Designing a nanobody against high-potential iron-sulfur protein isozyme 2

The target is high-potential iron-sulfur protein isozyme 2, a small electron carrier from bacteria of the family Ectothiorhodospiraceae. The site lies mostly on loops, with some helix, and mixes nonpolar side chains with polar groups and exposed backbone.

Target sequence: MERLSEDDPAAQALEYRHDASSVQHPAYEEGQTCLNCLLYTDASAQDWGPCSVFPGKLVSANGWCTAWVAR

Starting nanobody sequence: DVQLVESGGGLVQPGGSLRLSCAASGFTISDYDMGWFRQAPGKEREFIGAILRSLGIIFYAVSVKGRFTISRDNSKNTLYLQMNSLRPEDTAVYYCAATRLHSFKPGFIDYWGQGTLVTVSS

Predicted structure:
Amino acid sequence: MERLSEDDPAAQALEYRHDASSVQHPAYEEGQTCLNCLLYTDASAQDWGPCSVFPGKLVSANGWCTAWVAR
Amino acid sequence: DVQLVESGGGLVQPGGSLRLSCAASGFTISDYDMGWFRQAPGKEREFIGAILRSLGIIFYAVSVKGRFTISRDNSKNTLYLQMNSLRPEDTAVYYCAATRLHSFKPGFIDYWGQGTLVTVSS
Repeated sequence: MERLSEDDPAAQALEYRHDASSVQHPAYEEGQTCLNCLLYTDASAQDWGPCSVFPGKLVSANGWCTAWVAR
Repeated sequence: DVQLVESGGGLVQPGGSLRLSCAASGFTISDYDMGWFRQAPGKEREFIGAILRSLGIIFYAVSVKGRFTISRDNSKNTLYLQMNSLRPEDTAVYYCAATRLHSFKPGFIDYWGQGTLVTVSS
């Protein structure tokens, strides 16, 4: 399964980043990552895992996007 | 005057189906990301899914994926939630929500609906 590119149009629409520490969005709060997001569907995948927002792609477990919601 | 009004809730048996509607007035839903939440008695409001205003992106919480379908009809300015294979744990007040920031964190929701009760019980 292919990894999501930060340049993918869906990734850009949701301001996705591979590394949450680089995020500068008003909705971002420190500690929020794909790994602790409700929409990250495999909590055991600590590097790259599936996300409901980006079907068919793997997202970085340390990443973040504006769709982030707490698990 | 902005308003979101949910309808279509009611009592349904386990395994049954319901279709909820969320009629918007005072704004155009195609300009917003639209989402559904639910709140079971004694629990916090839970995000269940959303449809974004661009790129046709639709996504769901794991608890409802495969059973619930979000759609919208821009000509009727209405958001829908089709709920199939309902379970007792789906019992909740269901809320629609609108946001311009692509964020469904509660502090980033611009408009909330009033809620419609769904009870799944034999």

Nothing here is measured in a laboratory: structures and outcomes alike come from a model. Residues are numbered sequentially along each chain, without an antibody numbering scheme. Each trial mutates the best nanobody so far, called the incumbent, and is compared with it.

At the start, the nanobody's CDR2 loop lays Leu52, Leu55, Ile57 and Phe59 against a largely nonpolar stretch of the target. Its framework contributes Phe47, Tyr60, Ala61 and Val62, and its CDR3 loop reaches the target through His102, Lys105 and Phe108.

Trial 1. What happens on mutating Phe59 to Asn and Lys105 to Leu? Prediction: the design is less likely to bind, by the model. Phe59 rests against the target's Leu39, Ser52, Val53 and Ala67, while Lys105 hydrogen-bonds to the backbone of target Ala27 and forms a salt bridge with target Glu29. The mutant cannot be placed with confidence, and losing either the ring or the lysine's polar tip could be responsible.

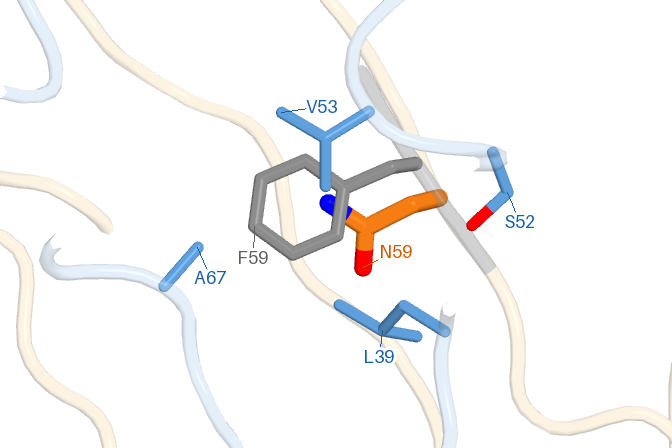
Phe59 to Asn, with the old side chain in gray, the new one in orange and the target's Leu39, Ser52, Val53 and Ala67 in blue. In every panel, a dashed line is a polar contact in that particular model; some don't hold up in repeat predictions, and the text doesn't count them.

Trial 2. How does Ile57 to Tyr fare alongside Phe59 to Asn? Prediction: the model finds binding less likely. Ile57 touches target Ala10 in the incumbent, but no reliable structure shows where the tyrosine would go. Asn59 is common to both trials so far, which makes it a suspect without isolating it.

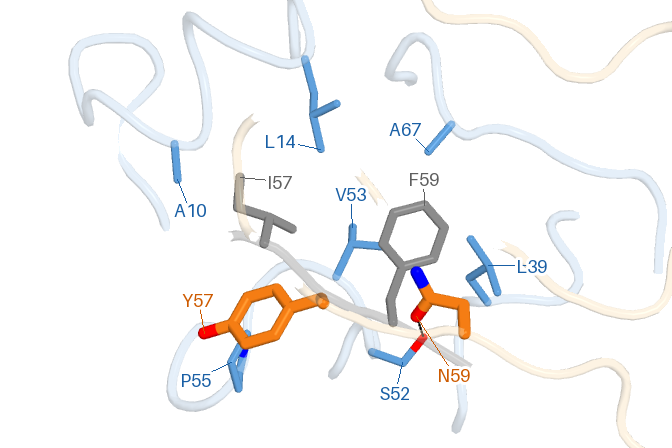
Ile57 to Tyr and Phe59 to Asn, near the target's Ala10, Leu14, Leu39 and Val53.

Trial 3. What does His102 to Phe do in CDR3? Prediction: it makes the nanobody less likely to bind. His102 uses its backbone to hydrogen-bond with target Thr66. Phenylalanine has the same backbone, yet the model settles on no clear complex, suggesting that a larger, wholly nonpolar ring suits this spot poorly.

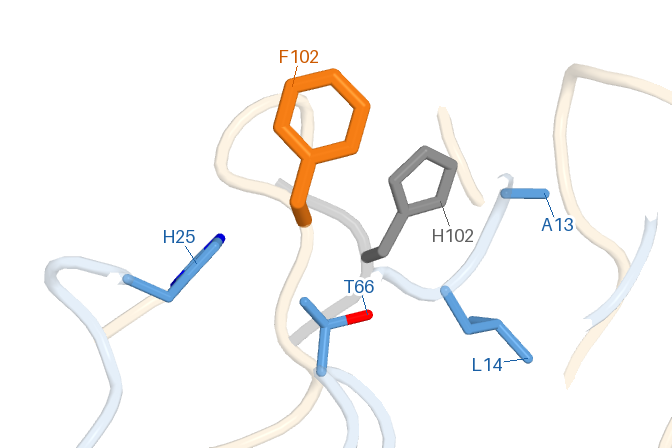
His102 to Phe, with the target's Ala13, Leu14, His25 and Thr66.

Trial 4. What follows from Phe59 to Glu? Prediction: binding becomes less likely, by the model. The mutant's position on the target is uncertain. The old ring lies among the target's Leu39, Val53 and Ala67, where a carboxylate would probably have to shed water with no positive charge to compensate.

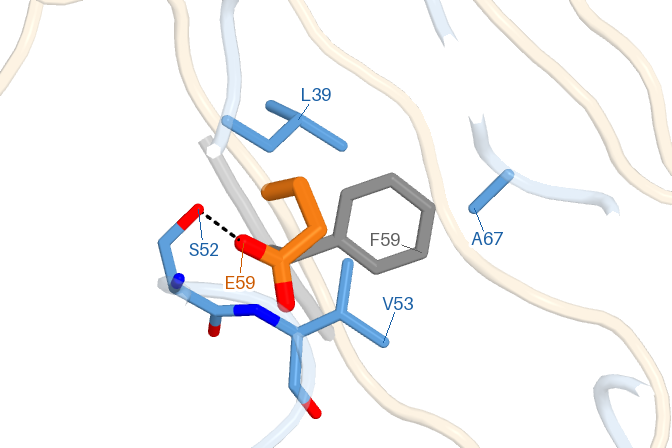
Phe59 to Glu, among the target's Leu39, Ser52, Val53 and Ala67.

Trial 5. How does His102 to Gln compare? Prediction: the design is about as likely to bind as the incumbent, which stays. Gln102 keeps the backbone hydrogen bond to target Thr66 and adds a bond to the backbone of target Ala13. A neutral polar substitute seems tolerated, but an extra hydrogen bond need not bring a gain, since it may only replace one with water.

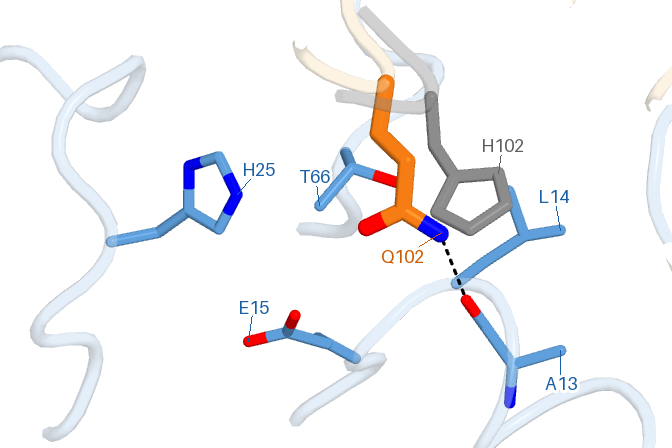
His102 to Gln, beside the target's Ala13, Glu15, His25 and Thr66.

Trial 6. What comes of Leu52 to Thr with Gly107 to Lys? Prediction: the pair is more likely to bind, by the model, and becomes the incumbent. Gly107 has no lasting contact, whereas Lys107 forms a salt bridge with target Glu29. Thr52 only grazes target Leu14, against which the leucine rested. Elsewhere, nanobody Lys105 settles against target Ala27, while framework residues Phe47, Ala61 and Val62 lose touch with the target's Val69, Leu38 and Thr41, respectively. The new charge pair is a plausible cause, though the mutations are not tested apart.

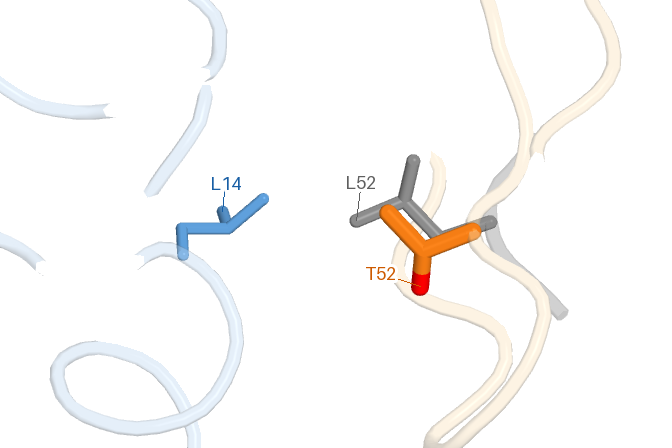
Leu52 to Thr, next to target Leu14.

Trial 7. What is the effect of Leu55 to Arg in CDR2? Prediction: the model rates the design less likely to bind. Arginine lies against target Pro9 just as leucine does, and nanobody Phe47 regains target Val69. The contacts do not explain the decline.

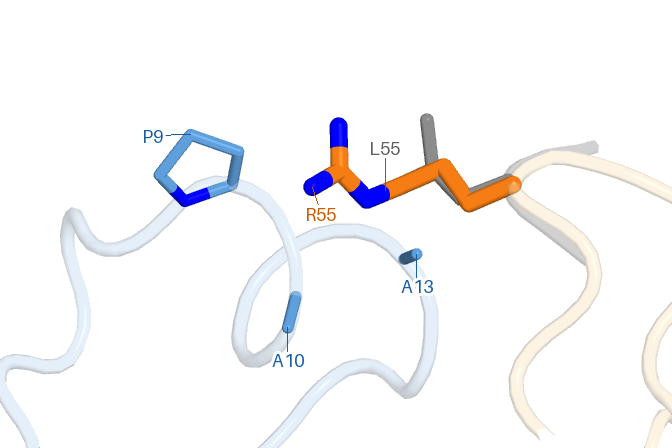
Leu55 to Arg, with the target's Pro9, Ala10 and Ala13.

Trial 8. What about Ile57 to Pro together with Ser103 to Thr? Prediction: this combination is less likely to bind. Pro57 keeps target Ala10 and adds the target's Leu14 and Val53. Thr103 presses on the target's Ala27 and Thr66, which serine only brushes, and hydrogen-bonds to the latter's backbone. However, nanobody Leu55 leaves target Pro9, and Lys105 no longer nestles against target Ala27. Local gains may be outweighed by shifts elsewhere in the loops.

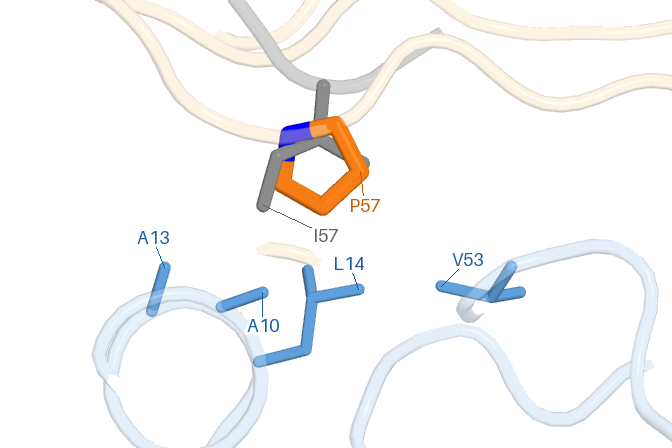
Ile57 to Pro, near the target's Ala10, Ala13, Leu14 and Val53.

Trial 9. How does the design respond to Phe104 to His? Prediction: binding is less likely, by the model. Phe104 makes only glancing contact with the target's Thr66 and Val69, yet the mutant has no dependable placement. Such light contacts explain little, although the ring might help shape CDR3.

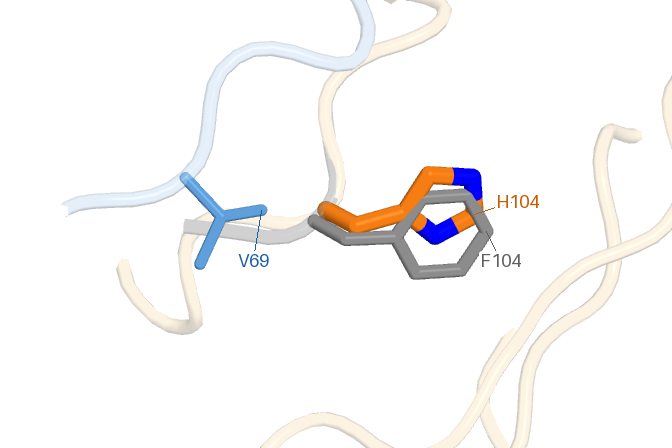
Phe104 to His, beside target Val69.

Trial 10. What happens with Leu55 to Phe and Lys105 to Phe? Prediction: the nanobody is far less likely to bind. Leu55 touches target Pro9. Lys105 lies along the target's Ala27, Gln32 and Trp68, hydrogen-bonds to that glutamine and to the alanine's backbone, and pairs with target Glu29. No convincing complex emerges for the mutant. A phenyl ring cannot make those polar bonds, which may matter, though the change at 55 could contribute too.

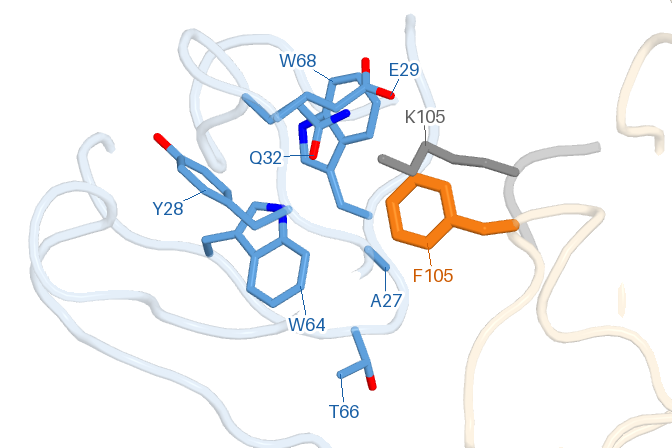
Lys105 to Phe, with the target's Ala27, Glu29, Gln32 and Trp68.

Trial 11. Where do Ser103 to Arg and Lys105 to Asn lead? Prediction: to a design that the model considers less likely to bind. Arg103 rests on target Ala27, nanobody Phe47 recovers target Val69, and nanobody His102 gains a backbone-to-backbone hydrogen bond with target Ala67. Asn105, however, holds none of the lysine's contacts. Asparagine is polar but may be too short to reach these partners.

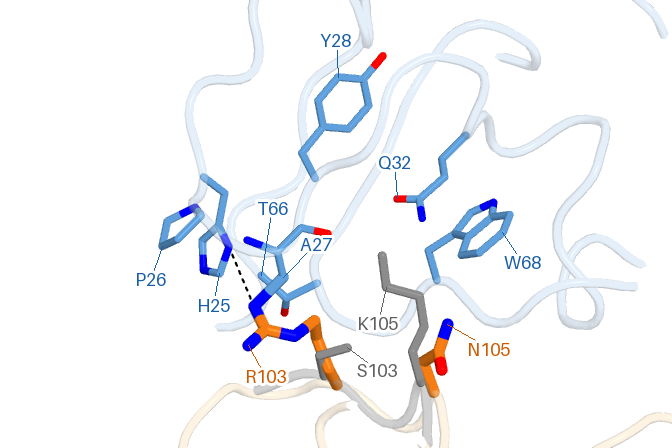
Ser103 to Arg and Lys105 to Asn, near the target's Ala27, Gln32, Thr66 and Trp68.

Trial 12. What results from Thr52 to Ile plus His102 to Glu? Prediction: by the model, binding is far less likely. Thr52 scarcely meets target Leu14, while His102 both leans on and hydrogen-bonds to target Thr66. The mutant's arrangement is unresolved. A negative charge may be unwelcome near target Glu15, but the share due to Ile52 is unknown.

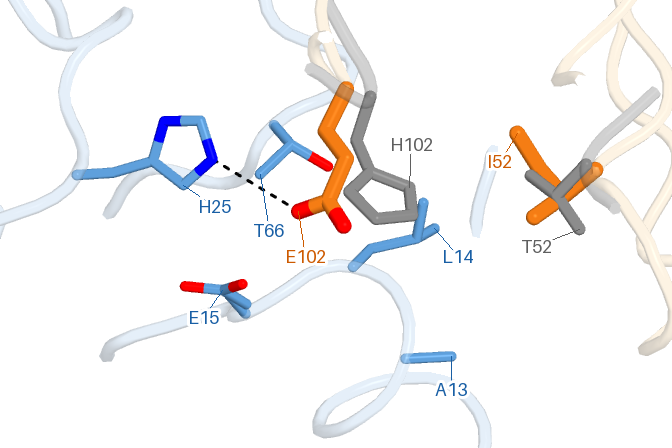
Thr52 to Ile and His102 to Glu, with the target's Leu14, Glu15, His25 and Thr66.

Trial 13. How does Ile57 to Trp fare? Prediction: it leaves the design far less likely to bind. Isoleucine sits against target Ala10, and with tryptophan the model finds no trustworthy fit. Both are hydrophobic, so the bulk and rigidity of the indole ring are the probable difficulty.

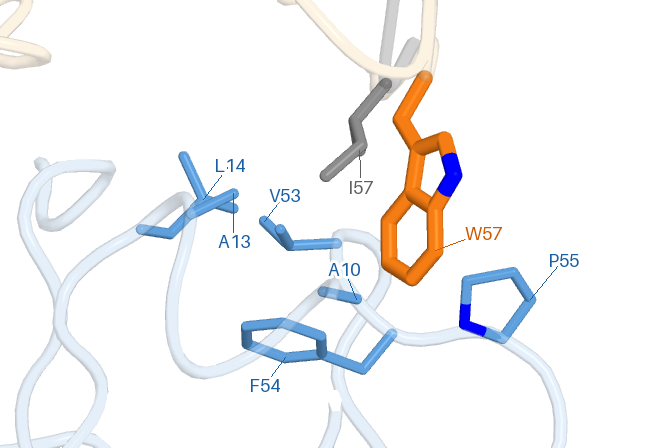
Ile57 to Trp, among the target's Ala10, Leu14, Val53 and Phe54.

Trial 14. What does His102 to Val bring? Prediction: a nanobody less likely to bind, by the model. Valine still touches target Thr66, but the backbone hydrogen bond is gone. Branching close to the main chain may disturb its geometry, one way a side chain can affect a bond it does not itself make.

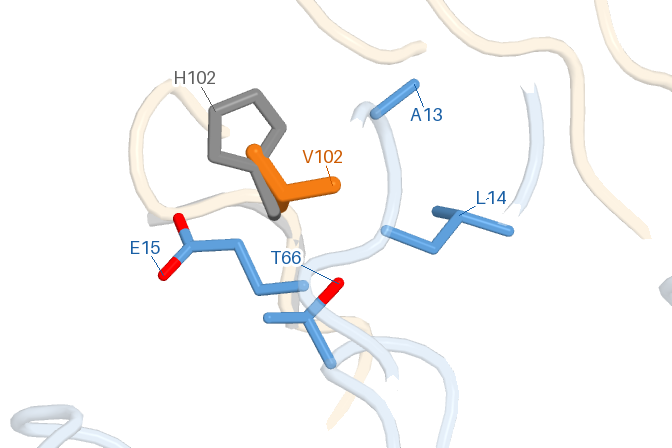
His102 to Val, beside the target's Ala13, Leu14, Glu15 and Thr66.

Trial 15. What is the outcome of Ile57 to Met? Prediction: the model judges binding more likely, and Met57 joins the incumbent. Methionine keeps the contact with target Ala10 and extends to the target's Leu14 and Phe54. Its slim, flexible chain appears to follow this nonpolar surface in a way tryptophan cannot. As the only mutation in the trial, it earns the credit.

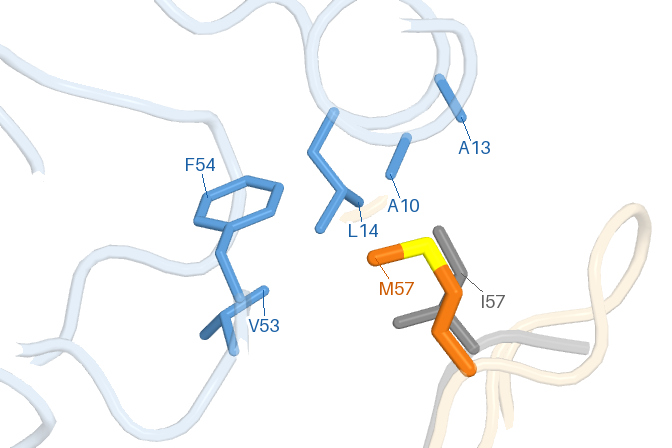
Ile57 to Met, among the target's Ala10, Leu14, Val53 and Phe54.

Trial 16. What follows from Leu55 to Ile and Lys105 to His? Prediction: together they make binding far less likely. In this incumbent Leu55 rests on target Ala13, and Lys105 still engages the target's Ala27, Glu29, Gln32 and Trp68. The mutant cannot be positioned reliably. Histidine may lack the necessary reach, although the altered branching at 55 cannot be ruled out.

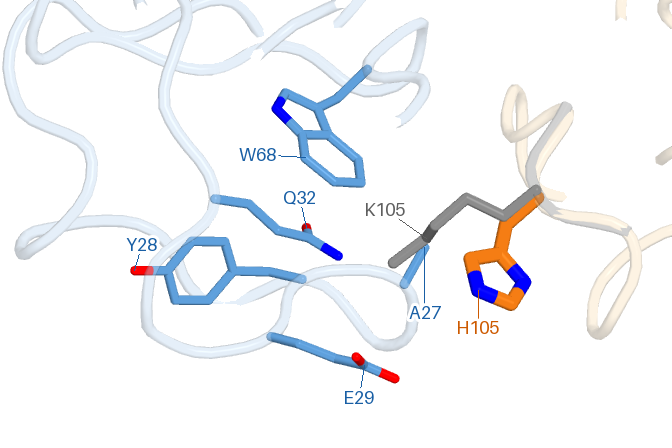
Lys105 to His, with the target's Ala27, Glu29, Gln32 and Trp68.

Trial 17. How does Phe59 to Val compare? Prediction: the design is far less likely to bind, by the model. No well-defined complex is found. Valine is nonpolar but probably too small to cover the target's Leu39, Ser52, Val53 and Ala67 as the ring does, so hydrophobicity alone seems insufficient.

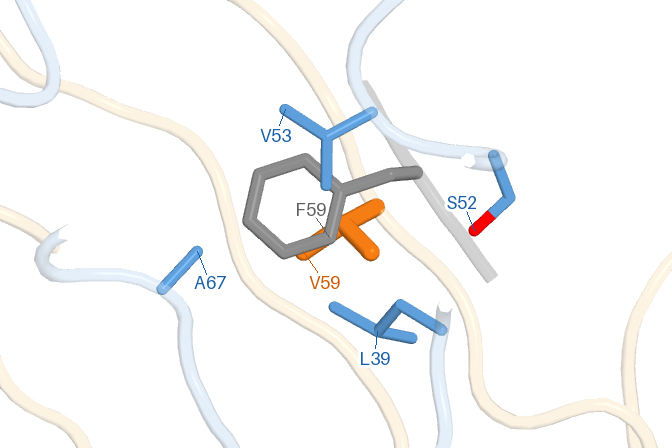
Phe59 to Val, near the target's Leu39, Ser52, Val53 and Ala67.

Trial 18. What happens with Ile58 to Arg? Prediction: binding is about as likely as before, and the incumbent keeps Ile58. Either side chain only skims target Ser52. That may be why so large a chemical change matters so little, even between two residues that engage the target.

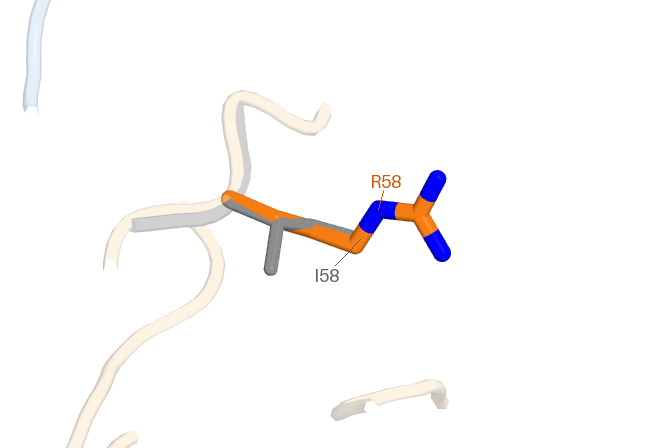
Ile58 to Arg, with no target residue close enough to be drawn.

Trial 19. What comes of Lys105 to Gln with Phe108 to Tyr? Prediction: the design is far more likely to bind, by the model, and both mutations are kept. Gln105 gives up the salt bridge to target Glu29 and the packing against target Ala27. It retains the hydrogen bonds to the target's Ala27 backbone and Gln32, and still lies on target Trp68. Phe108 rests on the target's Pro26 and Ala27, whereas Tyr108 stays against that alanine and hydrogen-bonds to the proline's backbone and to target Glu29. Glutamine seems long enough to preserve much of lysine's role while the tyrosine hydroxyl adds polar bonds, but neither mutation can be credited alone.

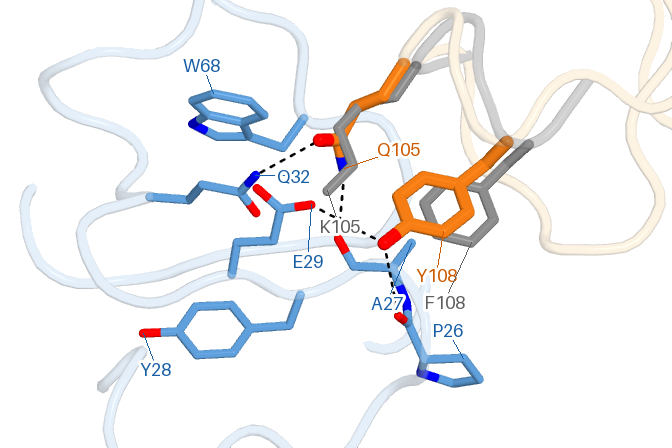
Lys105 to Gln and Phe108 to Tyr, with the target's Pro26, Ala27, Glu29, Gln32 and Trp68.

This incumbent is the best design overall. It carries Leu52 to Thr, Ile57 to Met, Lys105 to Gln, Gly107 to Lys and Phe108 to Tyr. The model is confident of its interface and finds it far more likely to bind than the starting nanobody.

Final nanobody sequence: DVQLVESGGGLVQPGGSLRLSCAASGFTISDYDMGWFRQAPGKEREFIGAITRSLGMIFYAVSVKGRFTISRDNSKNTLYLQMNSLRPEDTAVYYCAATRLHSFQPKYIDYWGQGTLVTVSS

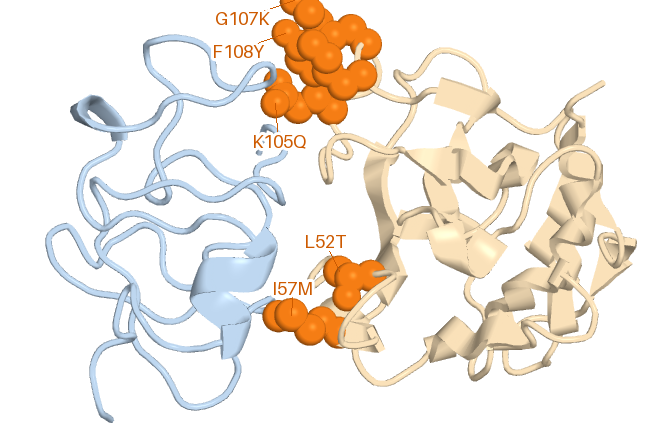
The whole final complex, with the target in pale blue, the nanobody in pale orange and the side chains that differ from the start as orange spheres.

What does this target want from a binder? On its nonpolar surface, the predictions favor hydrophobic side chains of a particular shape. Nanobody Phe59 covers the target's Leu39, Val53 and Ala67, flexible Met57 reaches the target's Ala10, Leu14 and Phe54, and Leu55 meets target Ala13. The framework supports them, with Phe47 on the target's Leu38, Leu39 and Val69, and the backbone of Tyr60 bonded to target Ser52.

In CDR3, the predictions favor polar groups that can reach their partners. Gln105 and Tyr108, favored as a pair, hydrogen-bond along the target loop from Pro26 to Gln32. Lys107, introduced together with Thr52, supplies a positive charge for target Glu29. Nanobody position 102 suits histidine or glutamine, both of which keep the backbone bond to target Thr66, while the backbone of neighboring Leu101 bonds to target His25.

The predictions argue against a small or acidic residue at nanobody position 59, tryptophan at 57, arginine at 55, phenylalanine or valine at 102, and histidine at 104. Nonpolar or shorter side chains at 105 also look unfavorable, although each appears only alongside another mutation.